# Replacements in a nanobody designed against a Dabb family protein

The target is a Dabb family protein from a Phycisphaeraceae bacterium.

Target sequence: MLRILCASTLAACAIGLAGCSTCPSSQTAPAPRPALISHIVLISLHDTGDIPSLIADSDRLLPFIPGVVAYAAGQHIDTGRPSVLTDYHVGLYIGFASVQDYAVYVDHPNHVELVETWRPRIASLRVWDVLDETP

Starting nanobody, numbered sequentially along the chain: QVQLQESGGGLVQAGGSLRLSCTYSGQNFILTPMGWFRQAPGKERETVATIGPTGGRTQYADAVKGRFTISRDNAKDTVYLEMNSLKPEDTAVYYCASDWTPLNPDKPDNWGQGTQVTVSS

Backbone model:
């Protein structure tokens, strides 16, 4: 249910300014789609003391790569749900608008720096690529 | 499934040149790092050159720097190895390879059948 608010005054409102019953952006809009391609990486480290450093390096390097349209990085969180896997320490989300942007990301010096710096400290790395096929 | 097919190997005199080609049959070549590897008789397979998906990032073994050039044509799903100033020690079976993780850059998942290069003195 929406507001009215906007209430306004408005005149007419006479018309109910309010609410404008007509505040279009406040109604039931669907969540935005973050990207055409969602590149999801789950990382386990040999030393969990390195978790903050990995996140800091990722934040410094990855979201600035041209063609990245969505980015998140963070630790595993225990939500208490039994279906949640717990065998990783850090998750990265990188979104692209096209396959070409993804290829640029793979070759970009910032991505290369992150990989080369962290390769000896990563115990495992699992990757999922998801294509948004929603109409 | 991915298939890799090398061509262009053969016998050449020392100081000569040869160009290897590798066609990639599969999806998403544009995202796929590619590489050339070689194995001489009695030796371990070794990396010769690698190239990233856009073609802008290349790496070479020290033994071939300045003499070999890796390139790719993403319109033809093909990767090349231009070999110049060939030496007898370049004699090996050359393999095209693709798909490796950042954690294991020397262990590609997909390999071609190999093409023999023989450099005579």
């Amino acid at each position: 249910m929406l507001r009215i608010l906007c209430a306004s005054t408005l005149a007419a409102c006479a018309i109910g300014l309010a609410g404008c019953s007509t505040c279009p952006s406040s109604q039931t809009a669907p969540a935005p789609r973050p990207a055409l391609i969602s590149h999801i990486v789950l990382i386990s480290l040999h030393d969990t003391g390195d978790i903050p450093s990995l996140i800091a390096d990722s934040d410094r390097l990855l979201p600035f790569i041209p063609g990245v349209v969505a980015y998140a990085a963070g630790q595993h969180i225990d939500t208490g749900r039994p279906s949640v896997l717990t065998d990783y320490h850090v998750g990265l989300y990188i979104g692209f608008a096209s396959v070409q942007d993804y290829a640029v990301y793979v070759d970009h010096p910032n991505h290369v720096e992150l990989v080369e710096t962290w390769r000896p400290r990563i115990a495992s790395l699992r990757v999922w690529d998801v294509l948004d096929e929603t109409p | 499934q991915v298939q890799l097919q090398e061509s262009g190997g053969g016998l050449v005199q020392a100081g000569g040149s040869l160009r290897l080609s590798c066609t990639y049959s599969g999806q998403n070549f544009i995202l796929t790092p590619m590489g050339w590897f070689r194995q001489a008789p009695g030796k371990e397979r070794e990396t010769v050159a690698t190239i990233g998906p856009t073609g802008g990032r290349t790496q070479y073994a020290d033994a071939v720097k300045g003499r070999f050039t890796i390139s790719r044509d993403n319109a033809k799903d093909t990767v090349y190895l231009e070999m110049n100033s060939l030496k007898p020690e370049d004699t090996a079976v050359y393999y095209c390879a693709s798909d490796w993780t950042p954690l294991n850059p020397d262990k590609p998942d997909n390999w071609g059948q190999g093409t023999q290069v023989t450099v005579s003195s």

All structures and binding effects described here are computed predictions that experiments would have to confirm.

## 1. Candidate L31F

The replacement L31F is predicted to destabilize the complex greatly relative to the starting nanobody, which serves as the first parent. Binder L31, in the CDR1 loop, rests against V99, Y102 and A103 on a target helix. With phenylalanine in its place, the nanobody has no reliable modelled position on the target. Both side chains are hydrophobic, so the likely difficulty is shape: a rigid ring may not fit where the branched leucine does. The parent is kept.

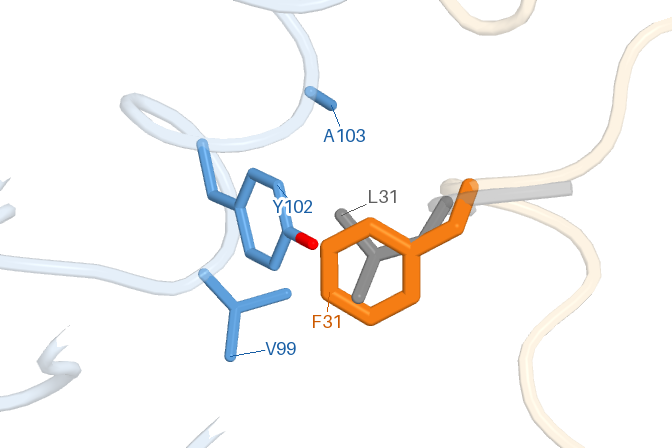
Close-up of L31F, with the old side chain in gray, the new one in orange and target V99, Y102 and A103 in blue. In every panel, a dashed line is a polar contact in that particular model; the text counts only contacts that most of the models share.

## 2. Candidate P53T

With P53T, the nanobody is predicted to bind more tightly. The parent's proline, in CDR2, lies against target A103 and V106. Threonine preserves these contacts and adds hydrogen bonds to the backbone of target A103 and to target D107, which it engages through both its backbone and its side chain. Proline has neither a hydroxyl nor a backbone NH, so the new hydrogen bond donors plausibly account for the gain. Nearby, target A103 gains contact with binder I30 and loses it with binder T54. This candidate becomes the parent.

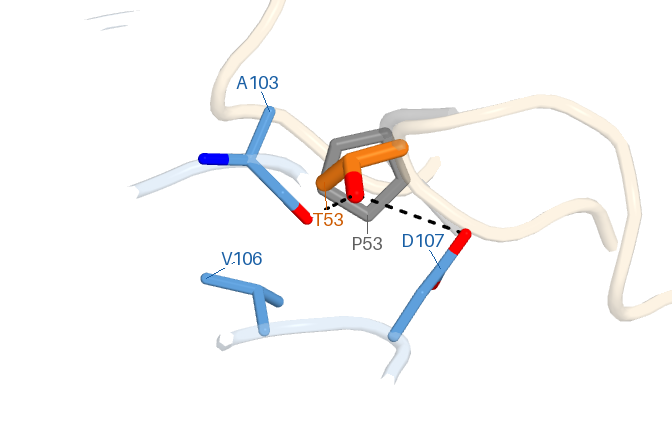
The P53T replacement beside target A103, V106 and D107.

## 3. Candidate T58I

The predicted effect of T58I is essentially neutral. Neither threonine nor isoleucine at this CDR2 position makes lasting contact with the target, which may be why exchanging a polar side chain for a hydrophobic one matters so little. The neighboring binder R57 comes to lie against target D107, without evident benefit. The replacement is not carried forward.

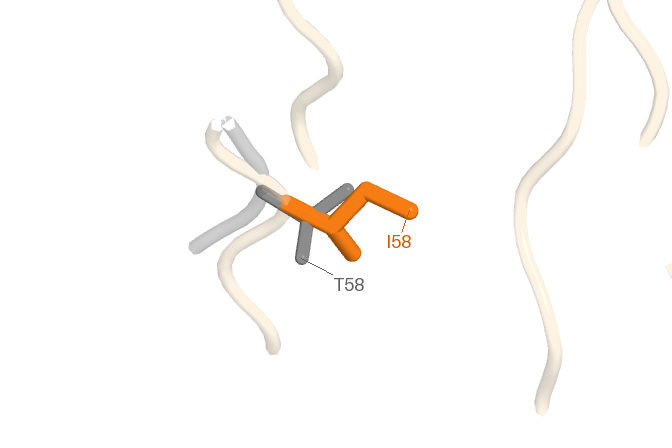
The T58I replacement, with no target residue near enough to be shown.

## 4. Candidate I30T

The I30T candidate is predicted to bind much more weakly than the parent. Binder I30, in CDR1, covers target Q100 and A103, whereas threonine gives up these contacts and meets target V99 instead. Binder T54 regains its contact with target A103, but this does not compensate. Threonine is branched like isoleucine but is smaller and polar, suggesting that this face of the helix needs more nonpolar surface than it offers. Isoleucine is retained.

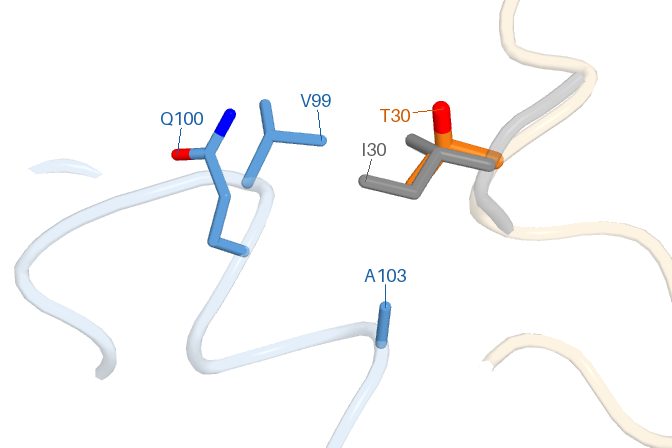
Close-up of I30T with target V99, Q100 and A103.

## 5. Candidate L103V

For L103V, the predicted effect is strongly negative. In the parent, this CDR3 leucine contacts target I122, in a loop, and S124, in the adjoining strand. Valine keeps only the contact with I122, and binder I30 also separates from target Q100. Because valine is a carbon shorter and branches closer to the backbone, it probably lacks the reach that this site requires. The parent is unchanged.

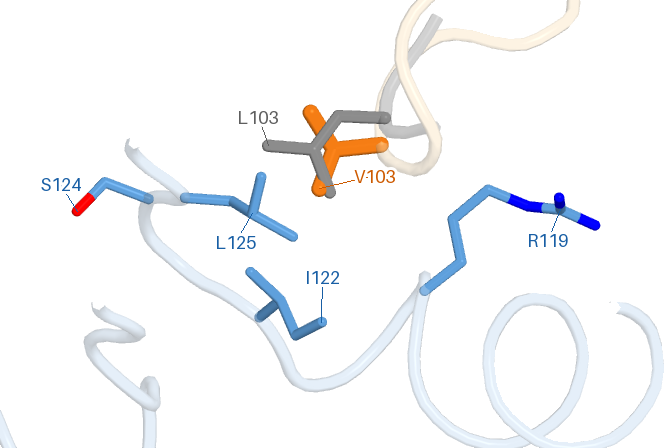
The L103V replacement with target R119, I122, S124 and L125.

## 6. Candidate L103F

Introducing L103F is predicted to destabilize the complex. Phenylalanine maintains the leucine's contacts with target I122 and S124 and extends to target A123 and L125. These contacts do not explain the loss. The ring may fit the strand less comfortably than leucine, and the result shows that touching more of the target need not improve a design. Leucine stays.

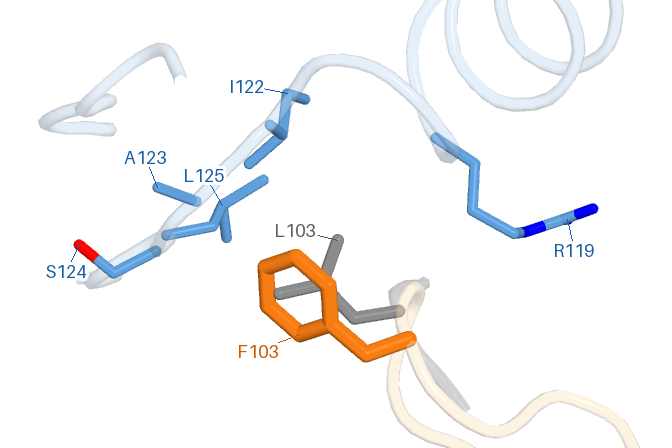
The L103F replacement with target R119, I122, A123, S124 and L125.

## 7. Candidate L31Y/G52K

Together, the replacements L31Y/G52K are predicted to make the nanobody bind far more weakly. In the parent, binder L31 sits against target V99, Y102 and A103, while binder G52, in CDR2, only grazes target D107. The candidate yields no dependable bound arrangement, so there are no new contacts to compare.

Tyrosine may raise the same shape problem as phenylalanine did at binder position 31. Lysine could in principle pair with an aspartate, but it needs much more room than glycine. The loss cannot be assigned to either replacement alone, and neither is kept.

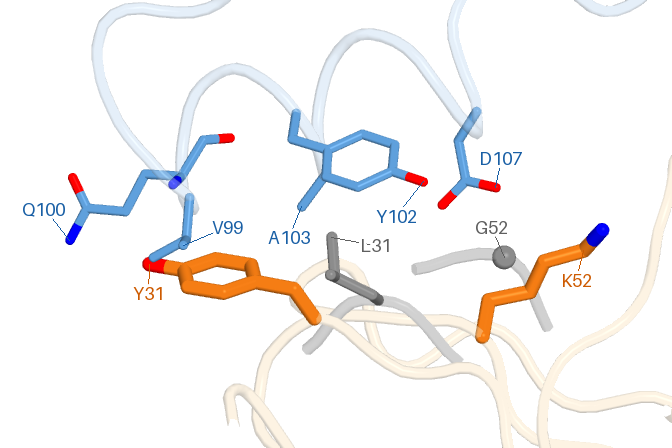
Close-up of L31Y/G52K with target V99, Q100, Y102, A103 and D107.

## 8. Candidate N28Y

The replacement N28Y is predicted to stabilize the complex. Binder N28, in CDR1, has no persistent partner on the target, but tyrosine reaches target V99, which binder L31 also contacts. The larger aromatic side chain probably covers more of this valine, extending the hydrophobic patch without displacing existing contacts. N28Y joins P53T in the new parent.

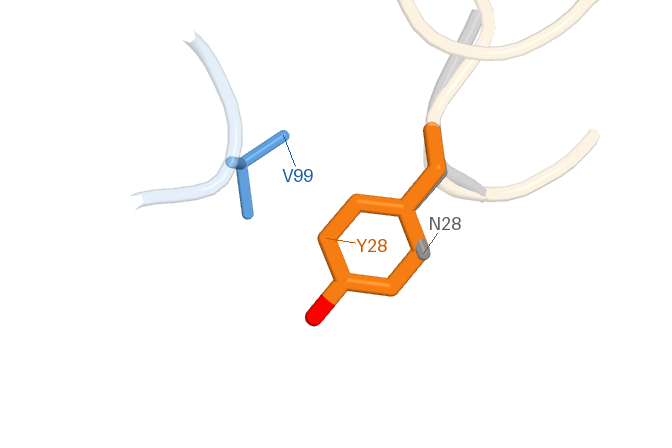
The N28Y replacement beside target V99.

## 9. Candidate L103F on the Y28 parent

When L103F is made in the parent carrying N28Y/P53T, the predicted effect is again negative. Here the binder's leucine contacts target R119, I122, S124 and L125. Phenylalanine loses S124 while keeping the others, and the adjacent binder P102 loses its contact with target L125.

The ring's contacts differ from those in candidate 6, yet the outcome is the same. This points to a general mismatch in shape more than to the loss of a particular contact. The parent keeps its leucine.

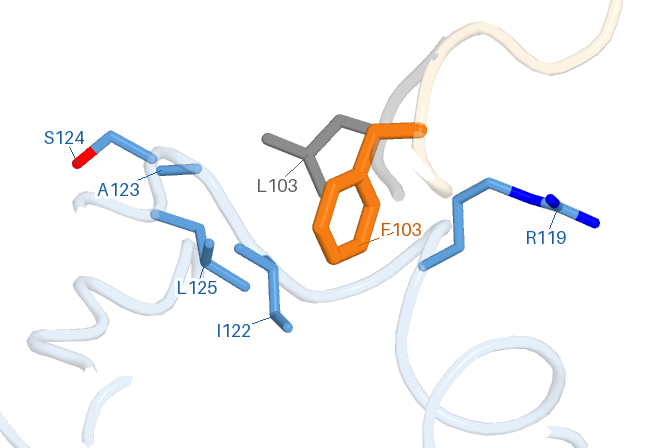
Close-up of L103F beside target R119, I122, A123, S124 and L125.

## 10. Candidate L31G

With L31G, the nanobody is predicted to bind much more weakly. Glycine removes the side chain that meets target V99, Y102 and A103, and the binder can no longer be placed on the target with confidence. It may also make CDR1 more flexible. Since both removing the side chain and enlarging it to a ring are poorly tolerated, leucine appears to be an anchor closely matched to its site. The replacement is discarded.

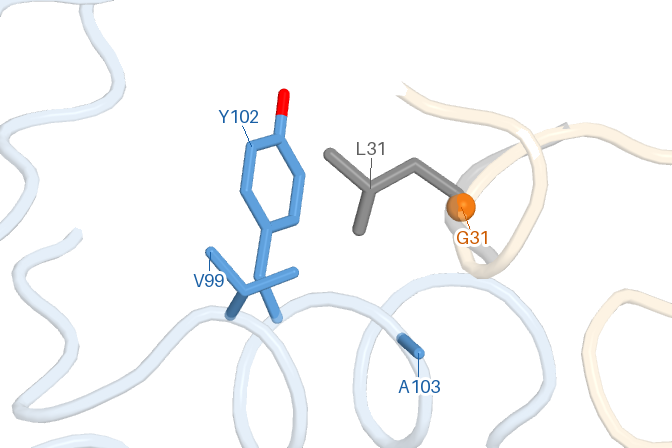
The L31G variant superimposed on the parent's pose, with target V99, Y102 and A103.

## 11. Candidate G52N/T54H

The combination G52N/T54H is predicted to destabilize the complex severely. In the parent's CDR2, T54 lies against target V104 and D107 and forms backbone and side-chain hydrogen bonds to that aspartate. Histidine contacts target A103 and V104 but makes neither bond. Asparagine at binder position 52 presses against D107, which glycine only brushed.

Binder T53 gains contact and a hydrogen bond with target D107, but binder I30 and T53 no longer lie against target A103, and binder R57 leaves target V112. Lost hydrogen bonds and crowding near the aspartate are both plausible causes, and this candidate cannot separate them. Neither replacement is carried forward.

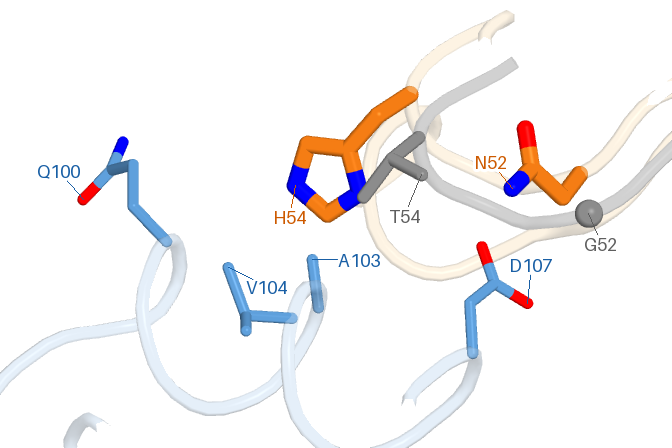
The G52N/T54H replacements with target Q100, A103, V104 and D107.

## 12. Candidate N104D/D109S

The predicted effect of N104D/D109S is positive. Neither of these CDR3 positions holds a steady contact with the target before or after replacement, and the only change at the interface is that binder L103 loses contact with target S124. The contacts therefore do not explain the gain. The pair moves a negative charge along the loop, which might affect its conformation or its longer-range attraction to the target. Both replacements enter the parent, with their separate contributions unknown.

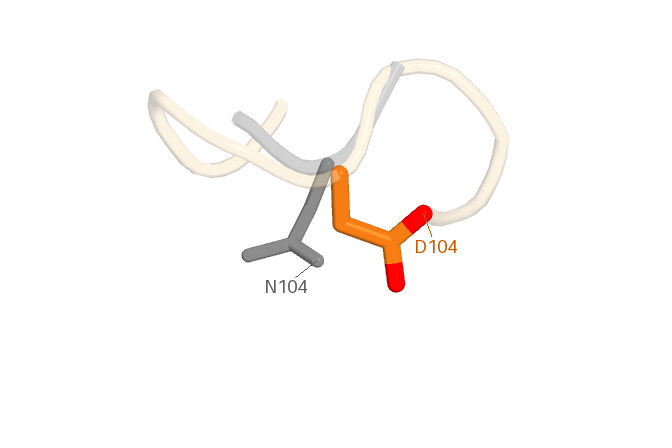
Close-up of N104D, with no target residue close enough to appear.

## 13. Candidate G52R

The G52R candidate is predicted to bind far more weakly than the parent. Binder G52 makes only glancing contact with target D107, and with arginine no credible bound arrangement emerges. Although the charges are complementary, there is probably too little room for so long a side chain, or CDR2 may depend on the backbone freedom of glycine. The lysine in candidate 7 could have met the same difficulty. Glycine is retained.

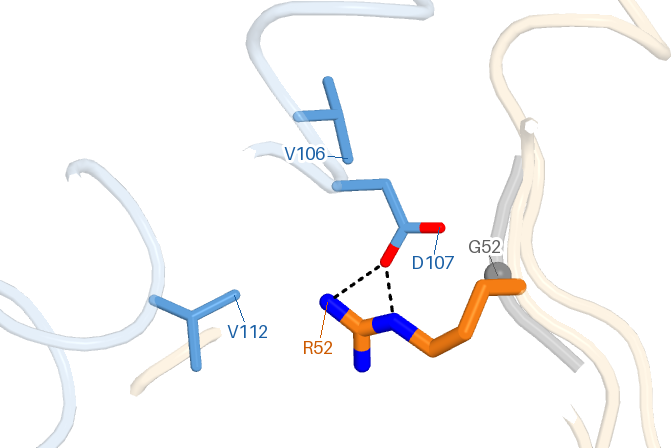
The G52R replacement with target V106, D107 and V112.

## 14. Candidate G56K/T101D

Introducing G56K/T101D is predicted to stabilize the complex. At binder position 56, in CDR2, lysine only skims target D107, as glycine did. At binder position 101, in CDR3, neither threonine nor aspartate has a lasting target contact. Binder L103 does recover its contact with target S124.

Attraction between the lysine and the acidic target surface, or a small adjustment of CDR3, could contribute. However, neither new residue forms a salt bridge with the target, and neither can be credited alone. This candidate becomes the parent.

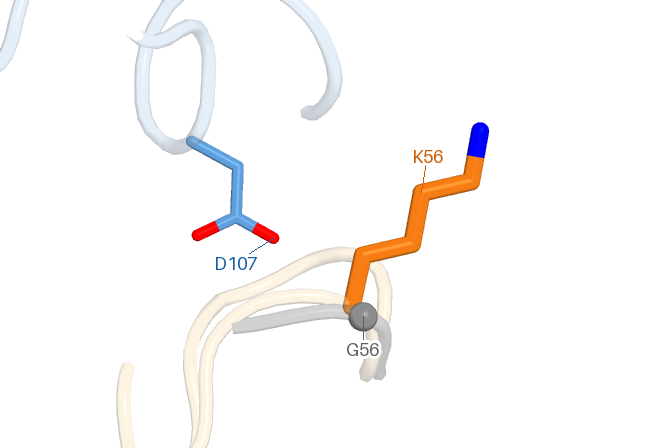
Close-up of G56K with target D107.

## 15. Candidate G52E

For G52E, the predicted effect is negative. Where the binder's glycine scarcely meets target D107, glutamate lies against it and brings like charges close together. Repulsion probably contributes, but charge cannot be the whole explanation, because the positively charged arginine fares worse still. Every candidate with a side chain here loses ground, consistent with a need for minimal bulk or a flexible backbone. The parent is kept.

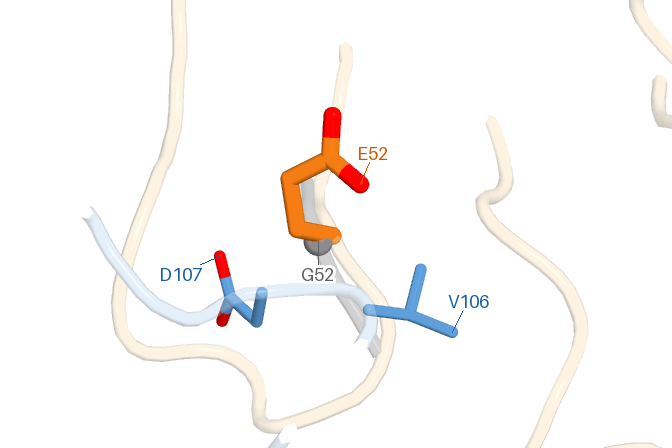
The G52E replacement beside target V106 and D107.

## Final design

The best design is candidate 14, which carries N28Y/P53T/G56K/T101D/N104D/D109S and is predicted to bind much more tightly than the starting nanobody.

Final sequence: QVQLQESGGGLVQAGGSLRLSCTYSGQYFILTPMGWFRQAPGKERETVATIGTTGKRTQYADAVKGRFTISRDNAKDTVYLEMNSLKPEDTAVYYCASDWDPLDPDKPSNWGQGTQVTVSS

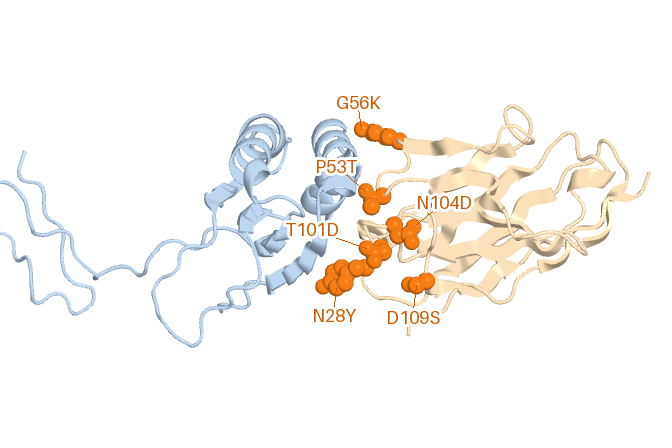
The whole final complex, with the target in pale blue, the binder in pale orange and side chains that differ from the start as orange spheres.

## What the predictions favor against this target

In the confidently modelled final complex, CDR1 covers the target's helical patch of V99, Q100, Y102 and A103. The predictions favor branched aliphatic side chains at binder I30 and L31, with an aromatic Y28 extending the contact. They disfavor threonine at position 30 and either a ring or glycine at position 31.

In CDR2, small hydroxyl-bearing residues are favored. Binder T53 forms a hydrogen bond to the backbone of target A103, and binder T54 bonds to target D107. The bonds that T53 initially makes to D107 are absent from the final model. Binder R57 supplies a long, positive side chain that lies along target D107 and V112 and forms a salt bridge with target E116, although no alternative to it is tested. Binder position 52 is best left as glycine, even when a nearby charge seems to invite a partner.

In CDR3, binder L103 meets target I122 and S124 and is preferred over both the shorter valine and the bulkier phenylalanine. The unvaried binder P102 and P105 engage target R119, the former through a backbone hydrogen bond. The paired replacements N104D/D109S and G56K/T101D are also favored, for reasons the contacts leave open. Overall, the predictions favor preserving the shapes of the aliphatic anchors, avoiding bulk at binder position 52, and adding hydrogen bonds or hydrophobic coverage where there is room.